Side-chain substitutions in a minibinder against a DUF721 domain protein

Target, a DUF721 domain-containing protein from the Parcubacteria group: MLMKDFDTLGAIIGRGNMKRGLGLQVEAAMVLEYCKELLVKEWPEEIAQQIRPVSVSNKILKLASKNSQLLAEMRFKETDLIEAINLKFGVEHINKIQFILI

Starting minibinder, 93 residues: SRDRREERRERRRESREDRRLMRELTRALERYVNRYKKVESPNRPEMKKLLRQLRKAARDNDEKSWIKIFIRFLRAARLLRREIRLRRRRRRQ

The site was largely helical. The target's Leu9, Ile12, Leu22, Val26, Ala29 and Met30 formed a nonpolar surface, bordered by charged residues including Asp5, Arg15, Arg20, Glu33 and Glu37. The binder met it with helix 1 and helix 3. All structures and binding outcomes here were computed, and none was measured. Each variant was compared with the baseline, the best design up to that point.

1. E14Q/Y32I/R75T/R82Q was expected to be a stronger binder than the starting design. On helix 1, Gln14 gave up a salt bridge to the target's Arg20 but still lay against it, and Ile32 added the target's Phe6 to the Asp5 contact that tyrosine had made. On helix 3, Thr75 and Gln82 only grazed the target. The binder's Asp18 also gained a hydrogen bond to the backbone of target Leu22. No single substitution could be credited, and all four entered the baseline.

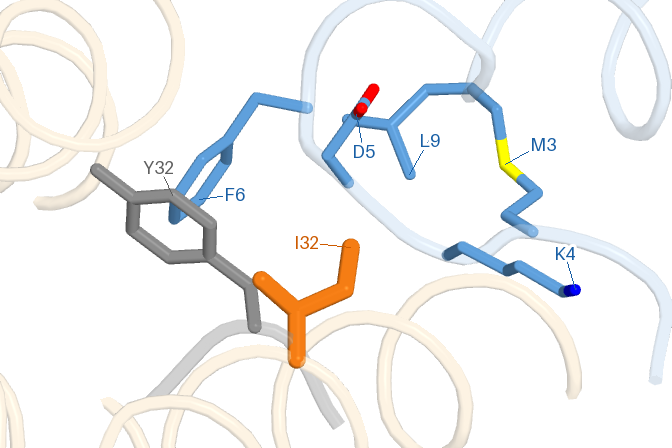
Y32I near target Asp5, Phe6 and Leu9, with the old side chain gray, the new one orange and target residues blue. Dashes in these pictures mark polar contacts in a single prediction; the discussion ignores those that don't recur across predictions.

2. E17F/D18Y/L21V/I71E was expected to be a far weaker binder, and it could not be placed reliably on the target. In the baseline, the binder's Asp18 had hydrogen-bonded to target Leu22, Leu21 had covered target Ile12 and Leu22, and Ile71 had rested on target Ala29. Disturbing these together may have been too costly, but the cause could not be isolated.

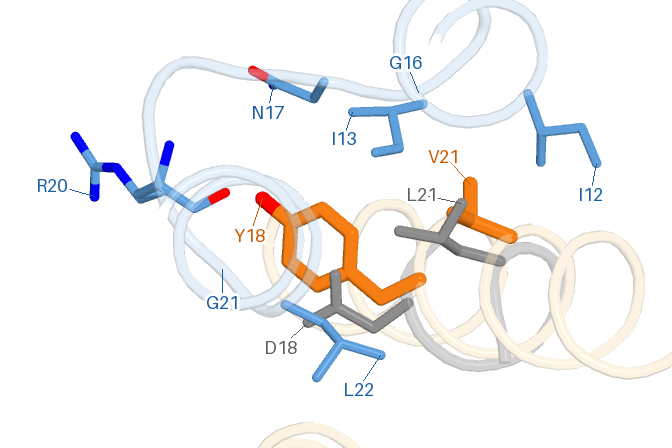
D18Y and L21V, overlaid on the baseline pose, near target Ile12, Gly21 and Leu22.

3. E17Q left the predicted binding essentially unchanged. The binder's Glu17, on helix 1, had only brushed target Asn17, and glutamine made no lasting contact, so the charge appeared to contribute little. The baseline was kept.

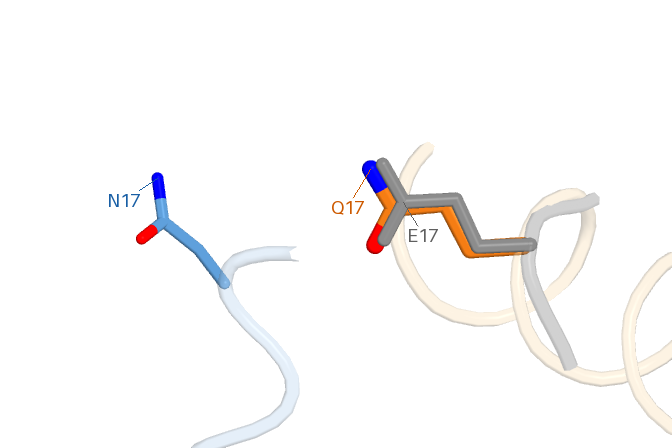
E17Q beside target Asn17.

4. For R31Y/E63R/L74K/L80A, the expectation was a much weaker binder. Binder positions 31 and 80 lay off the interface, and 63 was marginal. Leu74, on helix 3, had sat against the target's Ala29, Met30 and Glu33, whereas lysine kept only Glu33. Placing a charge on this mostly nonpolar patch was the likeliest cause, though it was not tested alone.

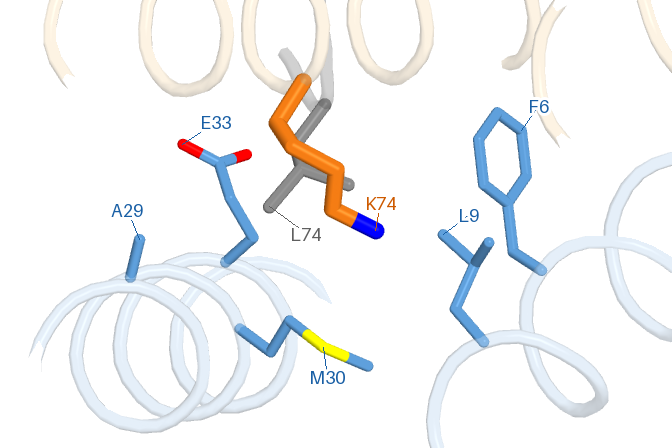
L74K with target Ala29, Met30 and Glu33.

5. L21I/E24W/E63V/L74Y was also expected to bind far more weakly. The binder shifted on the target. Its Trp24 reached target Leu9 but lacked glutamate's salt bridge to Arg15, Ile21 lost target Ile12, and Tyr74 retained only target Met30. The binder's Leu25 also left target Ile12 and Val26. The two bulky rings may have prevented the helices from seating as before.

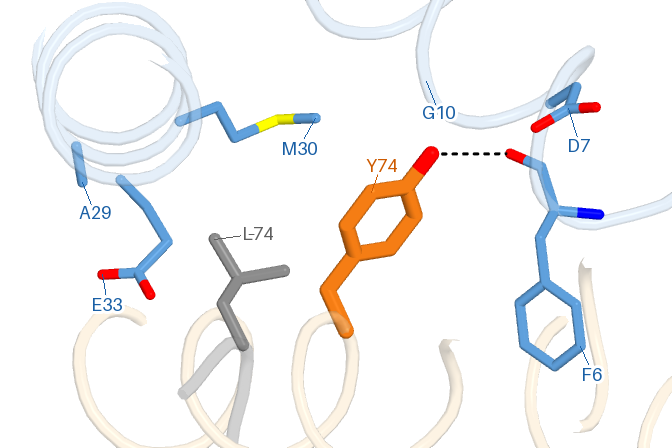
L74Y with target Phe6, Ala29, Met30 and Glu33.

6. I71Q was expected to be neither a stronger nor a weaker binder. Glutamine lay against target Ala29 as isoleucine had, and the binder's nearby Thr75 gained a hydrogen bond to target Glu33. This helix 3 position evidently tolerated a neutral polar side chain. The substitution was not carried forward.

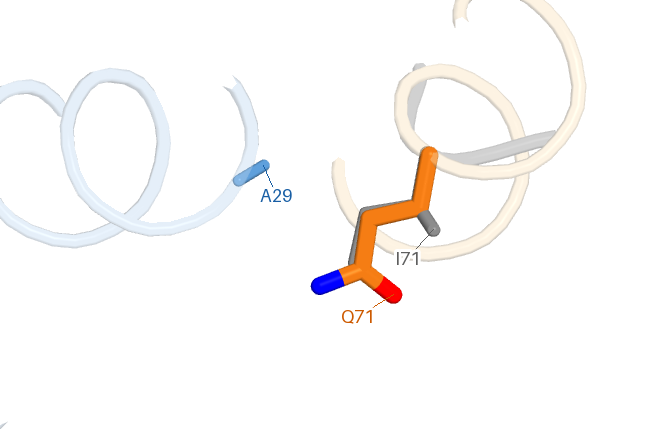
I71Q beside target Ala29.

7. With I67T alone, a weaker binder was expected. The binder's Ile67, on helix 3, had fitted against the target's Leu22, Gln25 and Val26. Threonine, shorter and more polar, skimmed Leu22 and Gln25 and no longer reached Val26. The loss of nonpolar contact probably explained the decline.

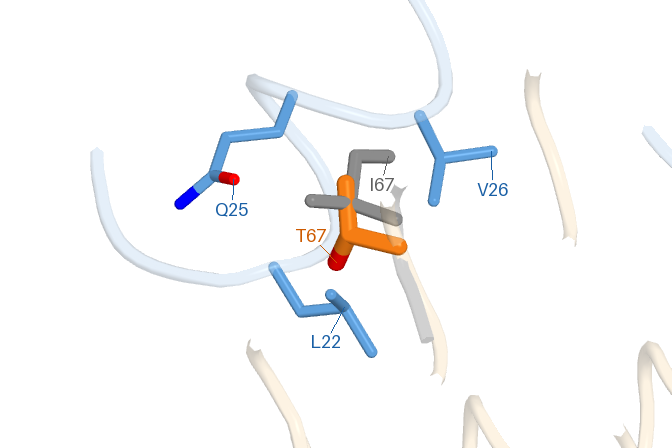
I67T with target Leu22, Gln25 and Val26.

8. R88K made no appreciable difference to predicted binding. Lysine, late in the binder's helix 3, preserved the salt bridge that arginine had formed with target Asp5, suggesting that either positive side chain could serve. The baseline stayed in place.

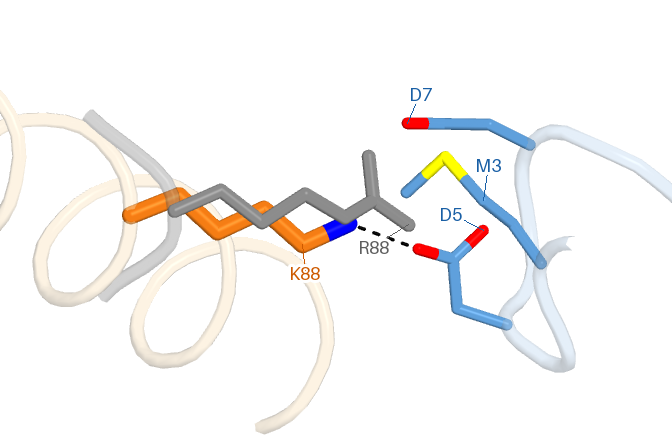
R88K near target Met3, Asp5 and Asp7.

9. Q14H/L21I/L25G/I32D was expected to bind about as well as the baseline. Gly25 surrendered nearly all of leucine's contact with the target's Leu9, Ile12 and Val26. However, His14 hydrogen-bonded to target Arg20, Ile21 exchanged target Ile12 for Met18, and Asp32 stayed against target Phe6. The binder's Ala28 and Phe70 also gained target Thr8 and Leu9, respectively. These gains may have offset the missing leucine, but the variant was not adopted.

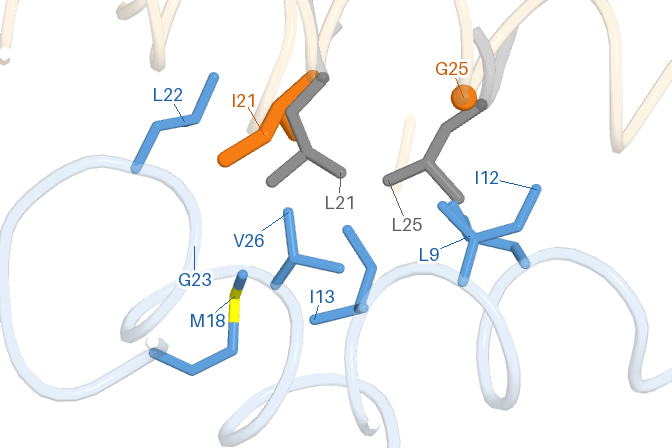
L21I and L25G with target Leu9, Ile12, Met18, Leu22 and Val26.

10. D18Y/T75K/L80F/R88K was expected to be a weaker binder. Tyr18, on helix 1, hydrogen-bonded to the backbone of target Arg20 instead of Leu22, and the binder's Leu21 and Trp66 both lost their hold on target Leu22. Lys88 no longer paired with target Asp5, while Lys75 and Phe80 contributed little or no contact. The larger ring at 18 may have loosened the fit around Leu22, although its effect was not isolated.

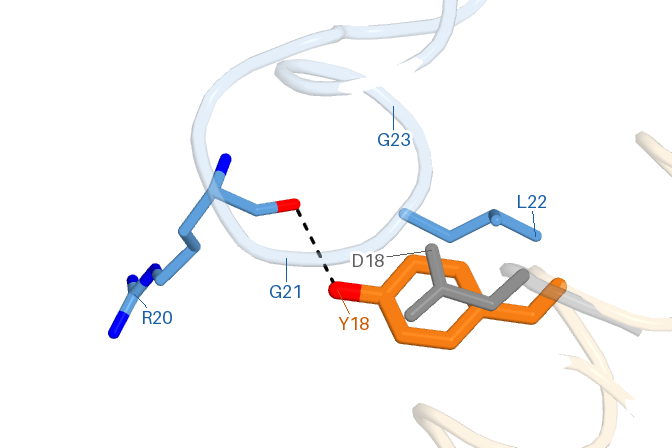
D18Y with target Arg20, Gly21, Leu22 and Gly23.

11. Predicted binding held level with Y36W. The binder's Tyr36, on helix 1, had only glanced off target Asp5, whereas tryptophan hydrogen-bonded to it and lay against target Leu2. Elsewhere, the binder's Leu21 lost its close contacts and Arg81 lost its salt bridge to target Glu33. Gains and losses apparently cancelled, and tyrosine was retained.

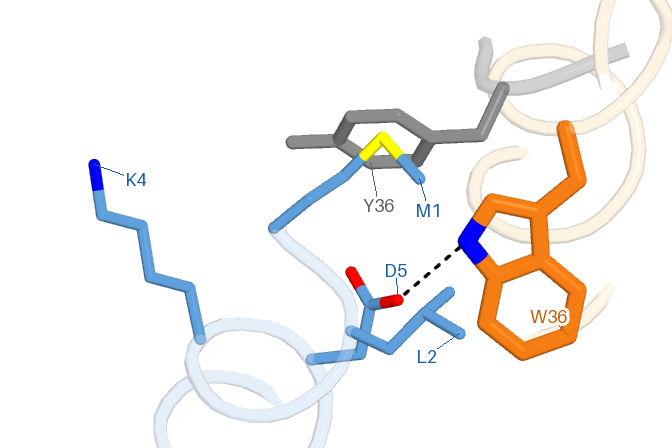
Y36W near target Met1, Leu2, Lys4 and Asp5.

12. R81G was expected to be a stronger binder. The binder's Arg81, on helix 3, had lain against target Phe6 and formed salt bridges with Glu33 and Glu37. Glycine gave these up and only brushed the target's Met1 and Leu2. In the new model, however, the binder's Ala77 made a backbone hydrogen bond with target Met1, Leu74 touched that residue too, and Tyr36 engaged target Leu2. Removing the long side chain may have made room for the target's N-terminus. This variant became the baseline.

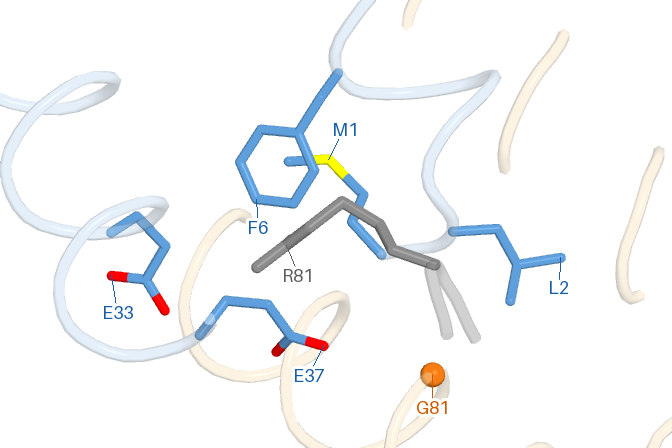
R81G with target Met1, Leu2, Phe6, Glu33 and Glu37.

13. A far weaker binder was expected from E24A/I32Y/Q82E/R85E. On helix 1, Ala24 lost the salt bridge to target Arg15 and most contact with Ile12, while Tyr32 traded target Leu9 for Leu2. On helix 3, Glu85 lost the salt bridge to target Glu37, and Glu82 made no lasting contact. Broken ion pairs and added negative charge near that glutamate plausibly acted together.

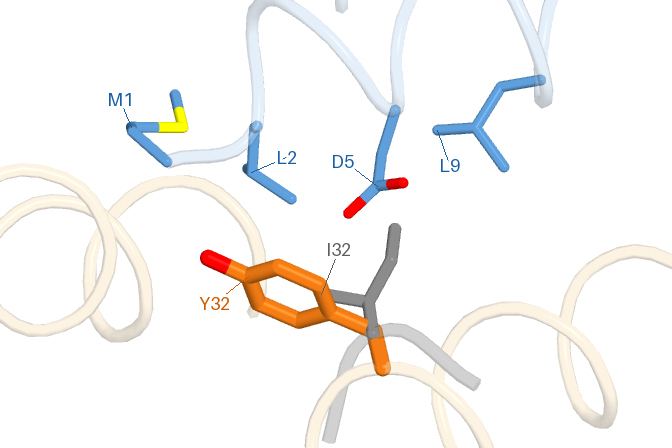
I32Y with target Met1, Leu2, Asp5 and Leu9.

14. E17V/E24F/I32F/L74Q was expected to be a much weaker binder, with no dependable bound arrangement. Phenylalanine could not reproduce the ion pair between the binder's Glu24 and target Arg15. Glutamine put a polar group where Leu74 had met the target's Met1, Ala29 and Met30. Either could have mattered, as could the ring replacing Ile32 beside target Leu9.

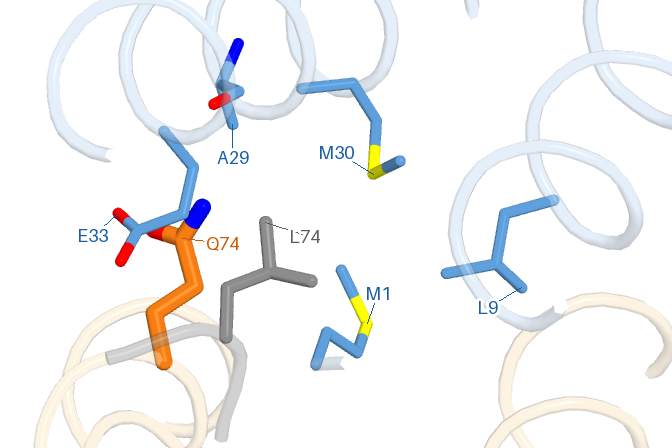
L74Q, overlaid on the baseline pose, near target Met1, Ala29, Met30 and Glu33.

15. D3S/D18N/L25A/Q82E was expected to bind more weakly. Asn18 still touched target Leu22 but lost the hydrogen bond to its backbone and the contact with Gly21. Ala25 lost target Val26 and only skimmed Leu9 and Ile12. Ser3 lay off the interface and Glu82 at its margin. Since glycine at binder position 25 had been tolerated in variant 9, a smaller side chain there was not a sufficient explanation, and the lost hydrogen bond may have contributed.

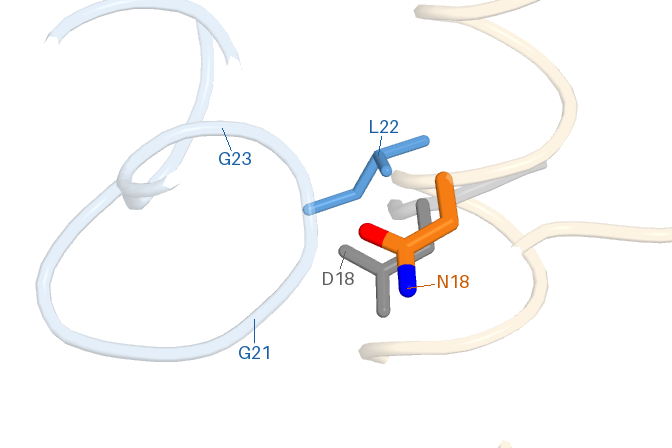
D18N with target Gly21, Leu22 and Gly23.

16. E63A was expected to match the baseline as a binder. Both side chains, on the binder's helix 3, made only glancing contact with target Leu22, so little seemed to depend on this position. The substitution was left out.

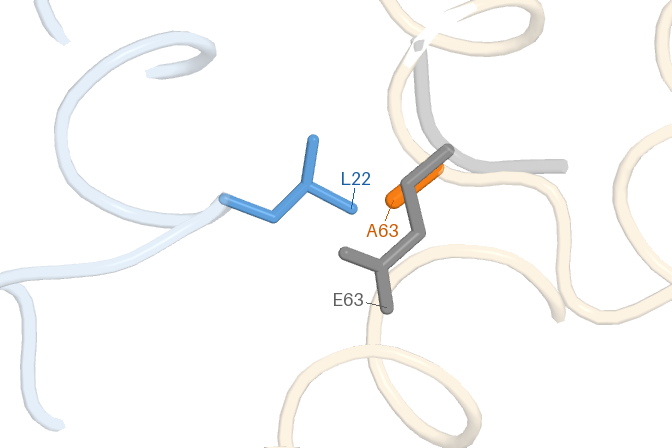
E63A beside target Leu22.

17. L21V/L25K/L29M/I71L was expected to be a far weaker binder, and modelling gave no reliable placement. The binder's Leu25 had rested on target Ile12 and Val26, and Leu29 on target Leu9. Lysine at 25 would have brought a charge onto this nonpolar surface, which is generally costly without an acidic partner. That was a plausible cause, but the accompanying substitutions could not be excluded.

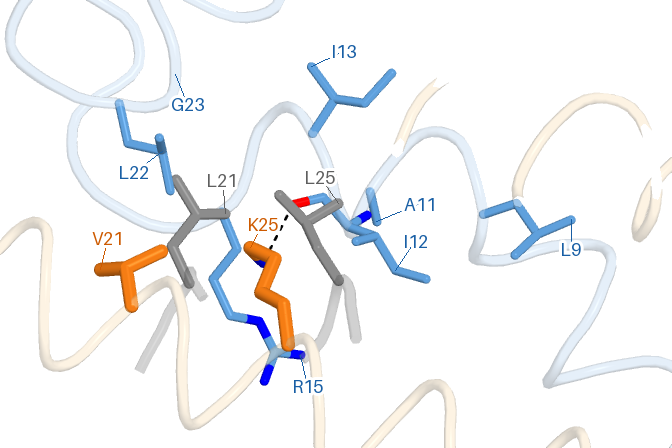
L25K and L21V near target Leu9, Ile12, Arg15 and Leu22.

18. For R35Q/I67L/I71T/Q82I, a weaker binder was expected. The binder shifted, and Gln35, on helix 1, touched target Phe6 in place of arginine's salt bridge to Asp5. The binder's Tyr36 also lost its hydrogen bond to that aspartate. Leu67 kept target Gln25 and Val26 but lost Leu22, while Thr71 and Ile82 made little or no contact. The losses at Asp5 and Leu22 may both have counted.

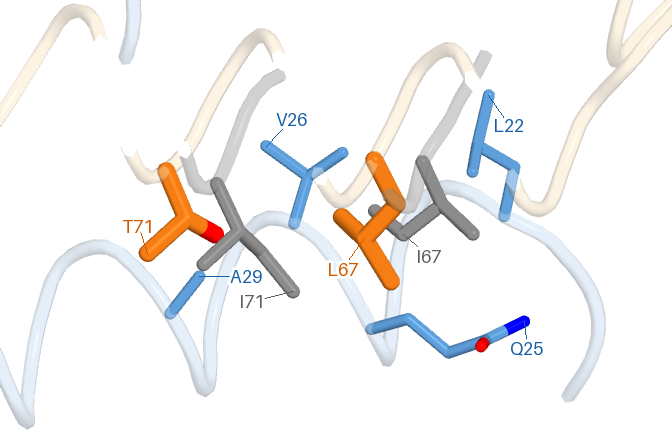
I67L and I71T with target Leu22, Gln25, Val26 and Ala29.

The best design was variant 12, which carried E14Q/Y32I/R75T/R81G/R82Q. It had a confidently modelled interface and was expected to be a stronger binder than the starting design.

Final sequence: SRDRREERRERRRQSREDRRLMRELTRALERIVNRYKKVESPNRPEMKKLLRQLRKAARDNDEKSWIKIFIRFLTAARLLGQEIRLRRRRRRQ

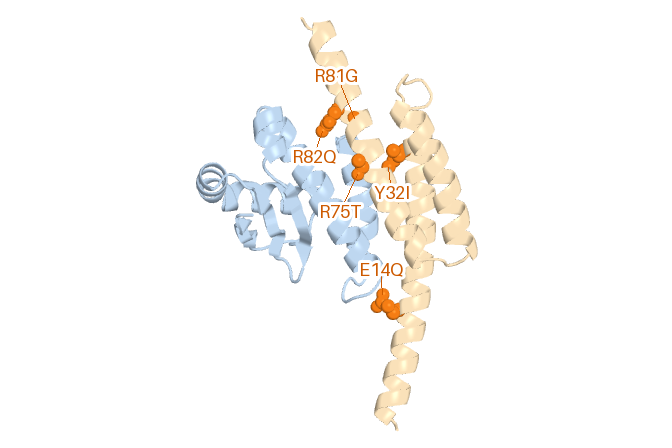
The final complex, with the target pale blue, the binder pale orange and side chains that differ from the start as orange spheres.

The predictions favored nonpolar cover for the target's Leu9, Ile12, Leu22, Val26, Ala29 and Met30. The binder supplied it through Met22, Leu25, Leu29 and Ile32 on helix 1, and Trp66, Ile67, Phe70 and Leu74 on helix 3. Isoleucine at 67 had the most direct support. Every replacement of Leu74 accompanied a large predicted loss, though always alongside other substitutions.

Around this core, the predictions favored the binder's Asp18 for the backbone of target Leu22, Glu24 for target Arg15, Arg35 for target Asp5, and Arg78 and Arg85 for target Glu33 and Glu37. This evidence came from modelled contacts and combined substitutions. Glycine was preferred to arginine at binder position 81, apparently leaving space for the target's N-terminus, and positions 17, 63, 71 and 88 each accepted a single substitution with little effect. The changes to avoid, by these predictions, were polar side chains at binder positions 67 and 74, lysine at 25, loss of the acid at 18 or 24, and added negative charge facing the target's Glu37.